A binder at this site on a putative esterase from Prevotellaceae faces a mixed chemical problem: loops crowded with acidic side chains lie beside an arginine, histidines and several nonpolar residues. Covering such a surface means displacing water from charged groups, which is costly unless they find new partners.

The target sequence is MNSKIDRIEIQSKALGQKMAITVYVPADFTDGLPVLYFMHGRSGDENIIHALDIQTVADKMIGEGRMRPMLIVCPRMGDALGLNAYEGYFFNEVMPLIEQRYKTATRYIGGCSAGGYIAFNYAFRHPKMFARVGGHMPAIDDKLDDEDLHYFGTHDVWEANNPIYLARQSPLSSTIHFYLDVGDEDEGAFYHGCAQLAETLKSRGIQVENHLNKGHHTVQYIKDNLEKYLVFYSG

The starting binder, a nanobody, is QLQLVESGGGLVQAGGSLRLSCTASGSTYAMGWFRQGPGKEREFVAYIRVKDGSTYYADSVKGRFTISRDNAKNTLYLQMNSLKSEDTAVYYCAALVGRMDMDYVWGKGTRVTVSS

This is the structural model for those sequences.
Amino acid sequence: MNSKIDRIEIQSKALGQKMAITVYVPADFTDGLPVLYFMHGRSGDENIIHALDIQTVADKMIGEGRMRPMLIVCPRMGDALGLNAYEGYFFNEVMPLIEQRYKTATRYIGGCSAGGYIAFNYAFRHPKMFARVGGHMPAIDDKLDDEDLHYFGTHDVWEANNPIYLARQSPLSSTIHFYLDVGDEDEGAFYHGCAQLAETLKSRGIQVENHLNKGHHTVQYIKDNLEKYLVFYSG
Amino acid sequence: QLQLVESGGGLVQAGGSLRLSCTASGSTYAMGWFRQGPGKEREFVAYIRVKDGSTYYADSVKGRFTISRDNAKNTLYLQMNSLKSEDTAVYYCAALVGRMDMDYVWGKGTRVTVSS
Repeated sequence: MNSKIDRIEIQSKALGQKMAITVYVPADFTDGLPVLYFMHGRSGDENIIHALDIQTVADKMIGEGRMRPMLIVCPRMGDALGLNAYEGYFFNEVMPLIEQRYKTATRYIGGCSAGGYIAFNYAFRHPKMFARVGGHMPAIDDKLDDEDLHYFGTHDVWEANNPIYLARQSPLSSTIHFYLDVGDEDEGAFYHGCAQLAETLKSRGIQVENHLNKGHHTVQYIKDNLEKYLVFYSG
Repeated sequence: QLQLVESGGGLVQAGGSLRLSCTASGSTYAMGWFRQGPGKEREFVAYIRVKDGSTYYADSVKGRFTISRDNAKNTLYLQMNSLKSEDTAVYYCAALVGRMDMDYVWGKGTRVTVSS
């Protein structure tokens, strides 16, 4: 069976609207494959799967034996940060639908920019759910930037949802692997948050990679590093 | 919708100077310059972070180009000194509207030609 990109639309109960999901299904698809939930950035949507050319890249890497087959799922996030009602949609509607339809097993989560923020937020709030967690130029900060206050309303809400803060307290298994990467010329300066998050996890004995690469806060940066990410997820 | 209007391009002799301007119609988090030379891919030149004034430059222009911004006029500048023939390109003003945005908003570009 050839690989494909499926598009699924859900009338979401949690969100009260239609939501879209794109799914990369590998050519060697069988029951029990791992699933990667890959969360897009603020300005994107579920078409990130096409913007990164995931089918071509994954097919090539699987065919060359550089990654194991897995599903890659790109759900539309709606809000930039995916907090509150979106969390209910993701865990109670997206995950059950995908995992029942495709009979997947081991779960991974990752994302870029705002999607990286959410991937880590969800992993720390649900510490038994994901075996590998990736943040790719993730919108994670060690301080609240005034430009972002409108997403949170207050500093207290920002702090309570901050992945660095959650990393100190979450009852994480030592078997979870974390991956962070960010451009050295990232316009949002997210390399500060990545460094602090990596140090926080390391201080608890949790496995984390933190890579400072050449680049900016752009879709092209993600494309340039996508193969490294897929190697990380496929383990 | 954010609009970016460049000006200041033109013909200049090698070793000369030129100053580019770009006016933004609204708020931005970061502004910068990219360029595309004949037969080449678009490449980063410089950007400035609006909030704190931090500047970043491609290695090829460090020491020769200076990026700056007039906050009151919402205008970005690129002072280009010691110009070389390889600086010949269309120069594009670019901006990130929000801190988490992954795609620059682009101006239409202004042509710079450096004659040797």

Residues are numbered sequentially along each chain, without an antibody numbering scheme. All structures and outcomes here are computed from models of the interface, and none is measured.

The first variant changes binder arginine 99 to aspartate and tyrosine 104 to asparagine, and is predicted to bind far worse than the start. Arg99 forms salt bridges with target Asp141, Asp145 and Asp148, while Tyr104 hydrogen-bonds to target Glu187. The variant has no reliable modelled pose. Repulsion among carboxylates is a plausible cause, but the two edits cannot be separated.

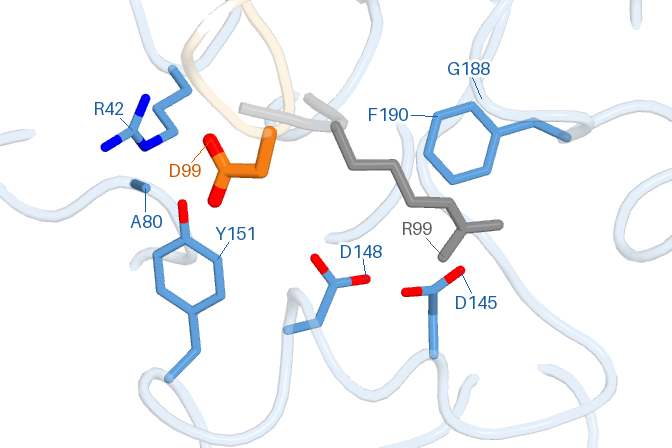
Arginine 99 to aspartate, overlaid on the earlier pose, with the old side chain gray, the new one orange and target residues, including Asp145 and Asp148, blue. These views use one predicted model apiece and draw its polar contacts as dashes; the text goes by what most predictions agree on, which may be fewer bonds.

Changing binder leucine 96 to arginine leaves predicted binding about the same. Leucine rests against target Glu187; arginine adds a salt bridge to it and a hydrogen bond to the backbone of target His217. These may only repay the cost of burying a charge, and the starting design stays.

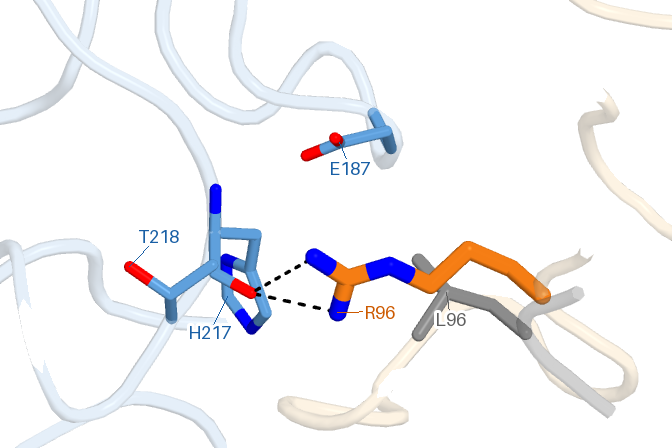
Leucine 96 to arginine, beside target Glu187 and His217.

With glycine 98 changed to arginine, the binder is predicted to bind better. Glycine has no steady contact, whereas arginine hydrogen-bonds to target Ser43 and pairs with target Asp79, which seems to outweigh lying against the like-charged target Arg42. This becomes the best design so far.

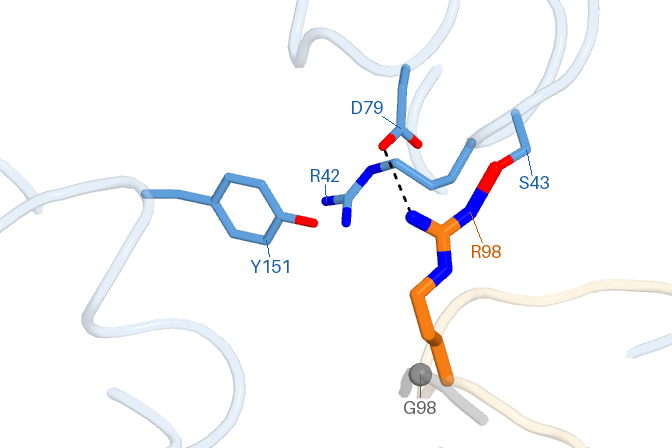
Glycine 98 to arginine, with target Arg42, Ser43 and Asp79.

A variant combining binder tyrosine 47 to arginine with methionine 102 to tyrosine is predicted to bind far worse and is dropped. Arg47 gains a salt bridge to target Glu185 but gives up hydrogen bonds to the target's Glu185 and Asp186 backbone and packing against its His216. Tyr102 occupies methionine's pocket, around target Met137 and Val219, but loses a backbone hydrogen bond to Val219. Either edit could be responsible.

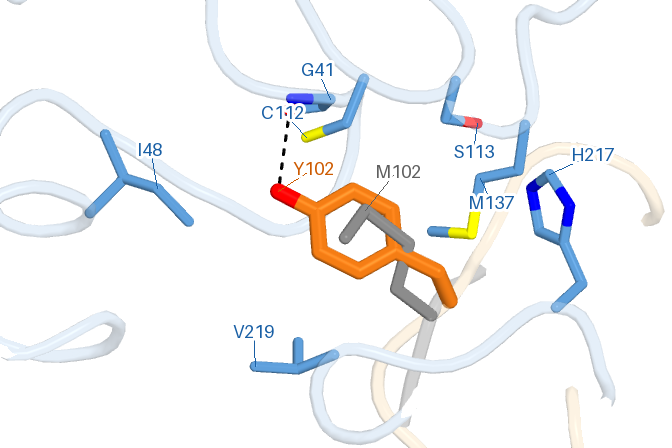
Methionine 102 to tyrosine, among target Gly41, Met137 and Val219.

The single binder edit of tyrosine 47 to lysine makes predicted binding far worse. Lysine forms a salt bridge with target Glu187, yet the hydrogen bond to target Asp186 disappears, and binder Arg49 and Tyr104 each lose a contact with Glu187. A complementary charge apparently cannot replace the ring, so tyrosine stays.

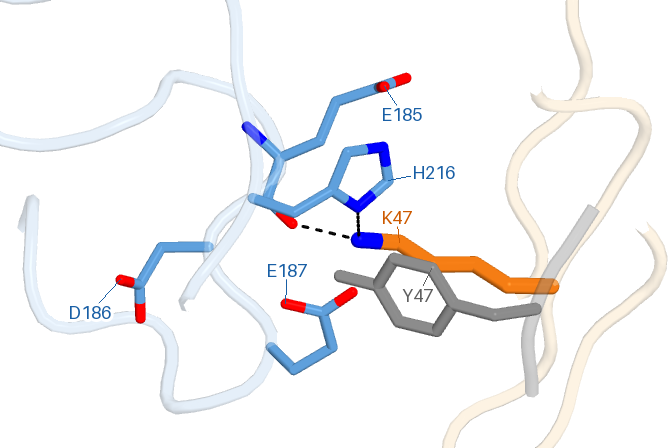
Tyrosine 47 to lysine, near target Glu185, Glu187 and His216.

Changing binder alanine 30 to valine together with methionine 100 to aspartate gives a design predicted to bind better. Valine, like alanine, touches target Glu187. Asp100 keeps the backbone hydrogen bond to target Ser113 and adds a salt bridge to target Arg42, which methionine only packs against. The gain comes despite the nearby negative charge of target Glu147 and lost contacts from binder Tyr29. Both edits are carried forward, and neither can be credited alone.

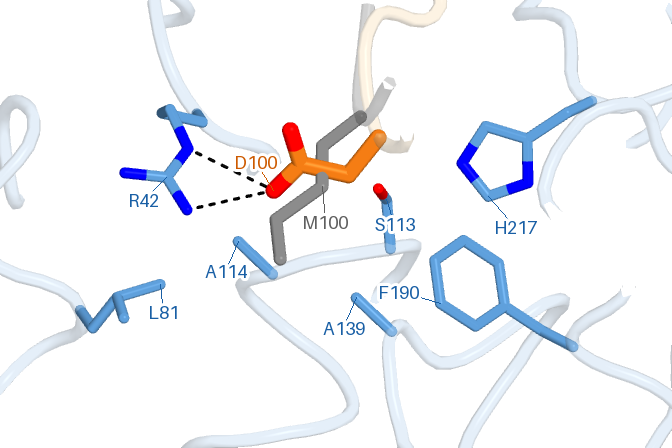
Methionine 100 to aspartate, with target Arg42, Ser113 and Phe190.

When binder arginine 99 goes to tyrosine and aspartate 101 to leucine, predicted binding is far worse. Arg99 bridges to target Asp141 and Asp145, while Asp101 only grazes target His217. The variant cannot be placed with confidence, so its contacts are unknown, and neither edit is kept.

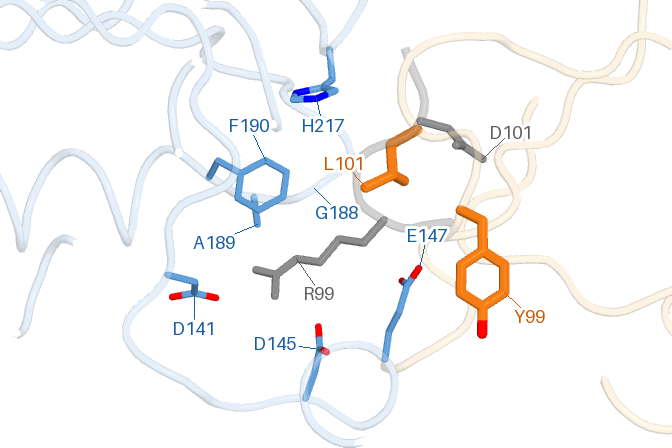
Arginine 99 to tyrosine and aspartate 101 to leucine, overlaid on the earlier pose near target Asp141, Asp145 and His217.

Returning binder arginine 98 to glycine yields a variant predicted to bind worse. In the best design so far, Arg98 lies against target Arg42 and Glu147, whereas glycine hardly reaches Glu147. Arginine is retained, and since its partners vary between models, its value may lie in reach more than in any one pairing.

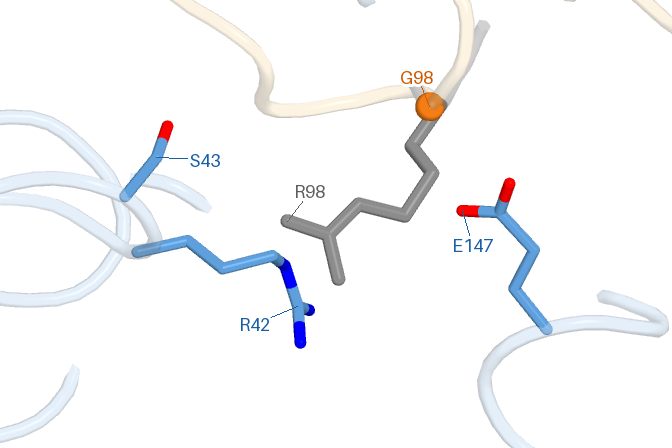
Arginine 98 to glycine, beside target Arg42, Ser43 and Glu147.

After an edit of valine 30 to asparagine, the binder is predicted to bind far worse. Asparagine scarcely meets target Glu187, where valine packs, and binder Tyr47 loses its hydrogen bonds to the target backbone. Valine stays; a small nonpolar side chain here may help seat the acidic loop against the binder.

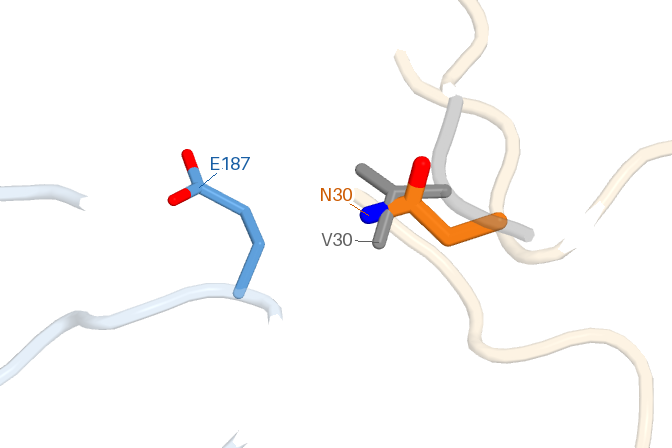
Valine 30 to asparagine, next to target Glu187.

Binder arginine 99 to tyrosine, now on its own, makes predicted binding far worse. Tyrosine still touches target Phe190 and hydrogen-bonds to target Asp148, but the salt bridges to the target's Asp141 and Asp145 and the hydrogen bond to its Gly188 backbone are gone. This suggests that the acidic cluster needs a positive partner, and Arg99 remains.

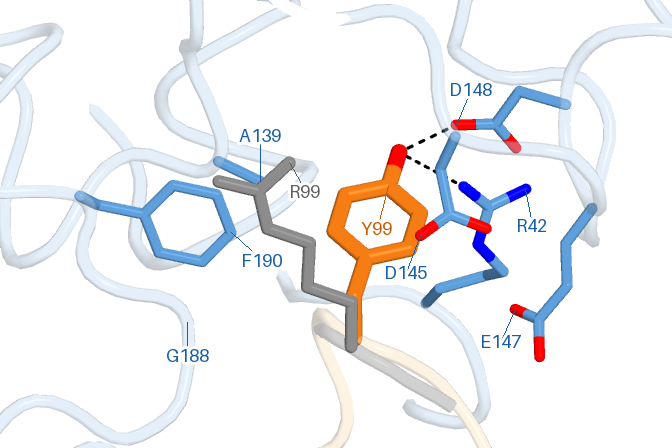
Arginine 99 to tyrosine, with target Asp145, Asp148 and Phe190.

The variant taking binder methionine 102 to histidine is predicted to bind worse and is set aside. On the target, histidine keeps Met137, Thr218 and Val219 as neighbours but trades Cys112 and Ser113 for Gly41 and His217. A compact polar ring probably suits this partly nonpolar pocket less well than a flexible thioether.

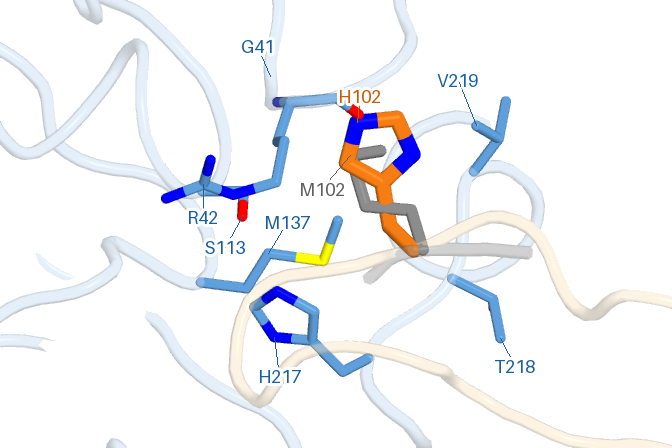
Methionine 102 to histidine, among target Ser113, Met137, His217 and Val219.

Predicted binding is worse for binder arginine 49 to glycine. Arginine hydrogen-bonds to the backbone of target Asp186 and Glu187, while glycine makes no lasting contact. Losing that hold on the loop is the likely cause, and Arg49 is kept.

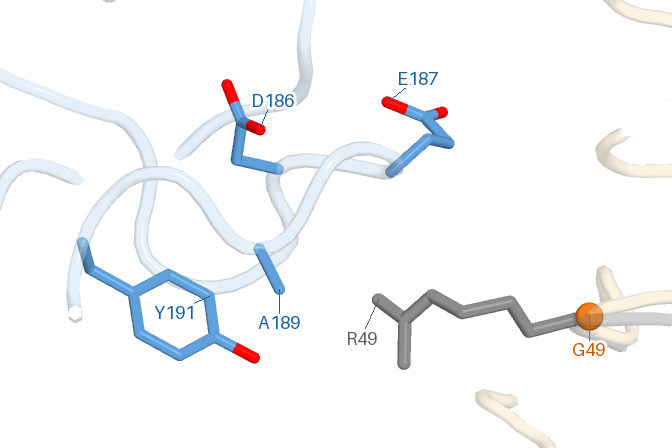
Arginine 49 to glycine, near target Asp186 and Glu187.

Binder leucine 96 to arginine comes up again, and this time the variant is predicted to bind better. As before, arginine adds a salt bridge to target Glu187 and a hydrogen bond to the target's His217 backbone. Now binder Tyr56 also meets target Glu185, and binder Met102 meets His217. Arginine's own contacts do not explain the different outcome, which may reflect the edits adopted in between. Arg96 joins the best design so far.

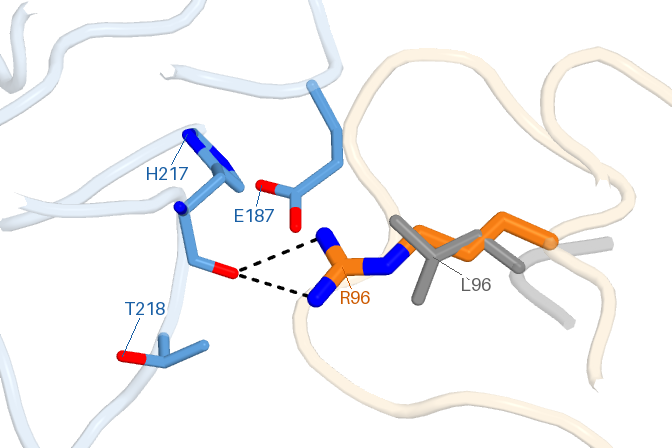
Leucine 96 to arginine, with target Glu187, His217 and Thr218.

Editing binder tyrosine 47 to phenylalanine makes little difference to predicted binding. The ring still lies against target Glu187 and His216, although the hydrogen bonds to the target backbone vanish. Alongside the lysine result, this suggests that the ring matters more than its hydroxyl. The edit is not adopted.

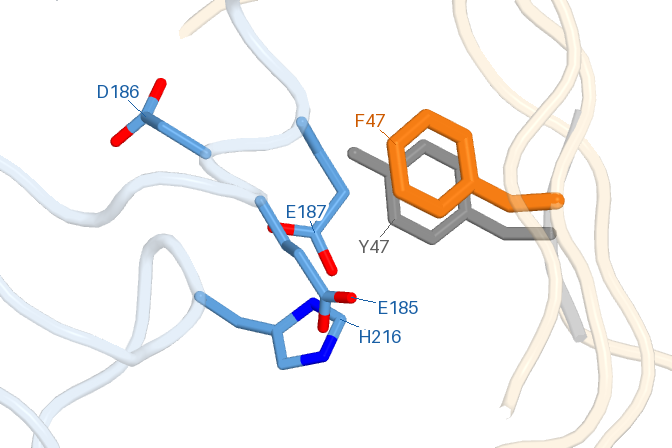
Tyrosine 47 to phenylalanine, beside target Glu187 and His216.

For binder methionine 102 to tryptophan, predicted binding is essentially unchanged. Tryptophan keeps methionine's contacts and adds target Gly41, Cys112 and Thr218. The pocket seems to accept a larger hydrophobic group without rewarding it, and methionine stays.

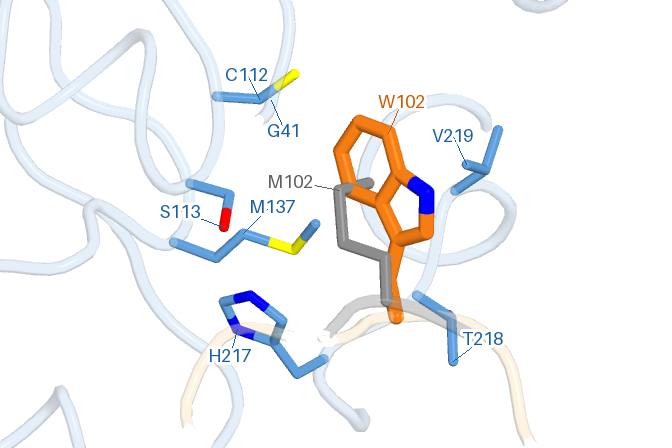
Methionine 102 to tryptophan, among target Gly41, Cys112, Met137 and Val219.

With arginine 96 changed to asparagine and aspartate 100 to glutamate, the binder is predicted to bind far worse. Asn96 loses arginine's hold on target Glu187 and His217, while Glu100 preserves the salt bridge to target Arg42 and adds a backbone hydrogen bond to His217. The contacts point toward position 96, but neither edit is isolated, and both are discarded.

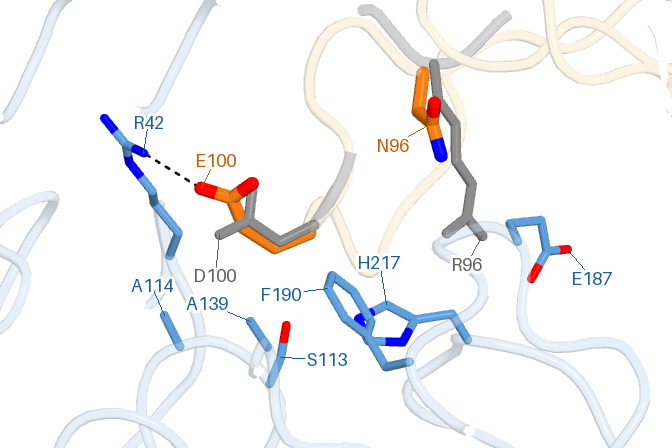
Arginine 96 to asparagine and aspartate 100 to glutamate, with target Arg42, Glu187 and His217.

The best design overall carries alanine 30 to valine, leucine 96 to arginine, glycine 98 to arginine and methionine 100 to aspartate. It is predicted to bind far better than the start, with a confidently modelled interface.

Its sequence is QLQLVESGGGLVQAGGSLRLSCTASGSTYVMGWFRQGPGKEREFVAYIRVKDGSTYYADSVKGRFTISRDNAKNTLYLQMNSLKSEDTAVYYCAARVRRDDMDYVWGKGTRVTVSS

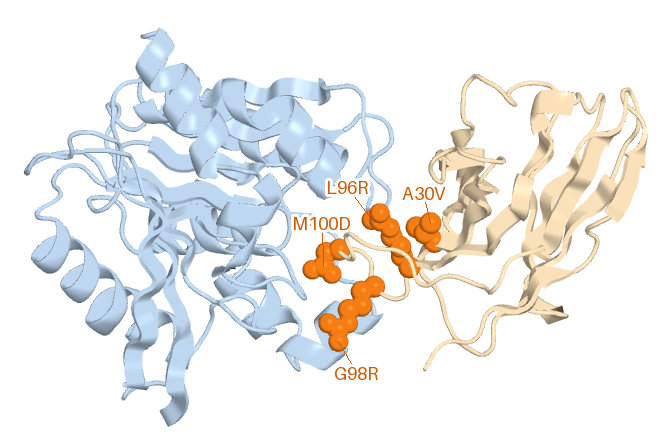
The whole final complex, with the target pale blue, the binder pale orange and side chains that differ from the start as orange spheres.

The predictions favor a binder that surrounds target Glu187 and its loop with a small nonpolar side chain at binder position 30, an aromatic ring at 47, and arginines at 49 and 96. They also favor binder Arg99 facing the acidic cluster around target Asp141, and binder Arg98 reaching target Arg42 and Glu147. Binder Asp100 pairs with target Arg42, though its benefit appears only together with binder Val30. The pocket by target Met137 and Val219 suits a hydrophobic residue at binder position 102, either methionine or tryptophan.

On the binder, the predictions disfavor losing the charge at 99, glycine at 49 or 98, asparagine at 30, histidine at 102 and lysine at 47. Even on this acidic surface, added positive charge is predicted to help only at particular positions, and a new salt bridge need not make up for the packing it disturbs.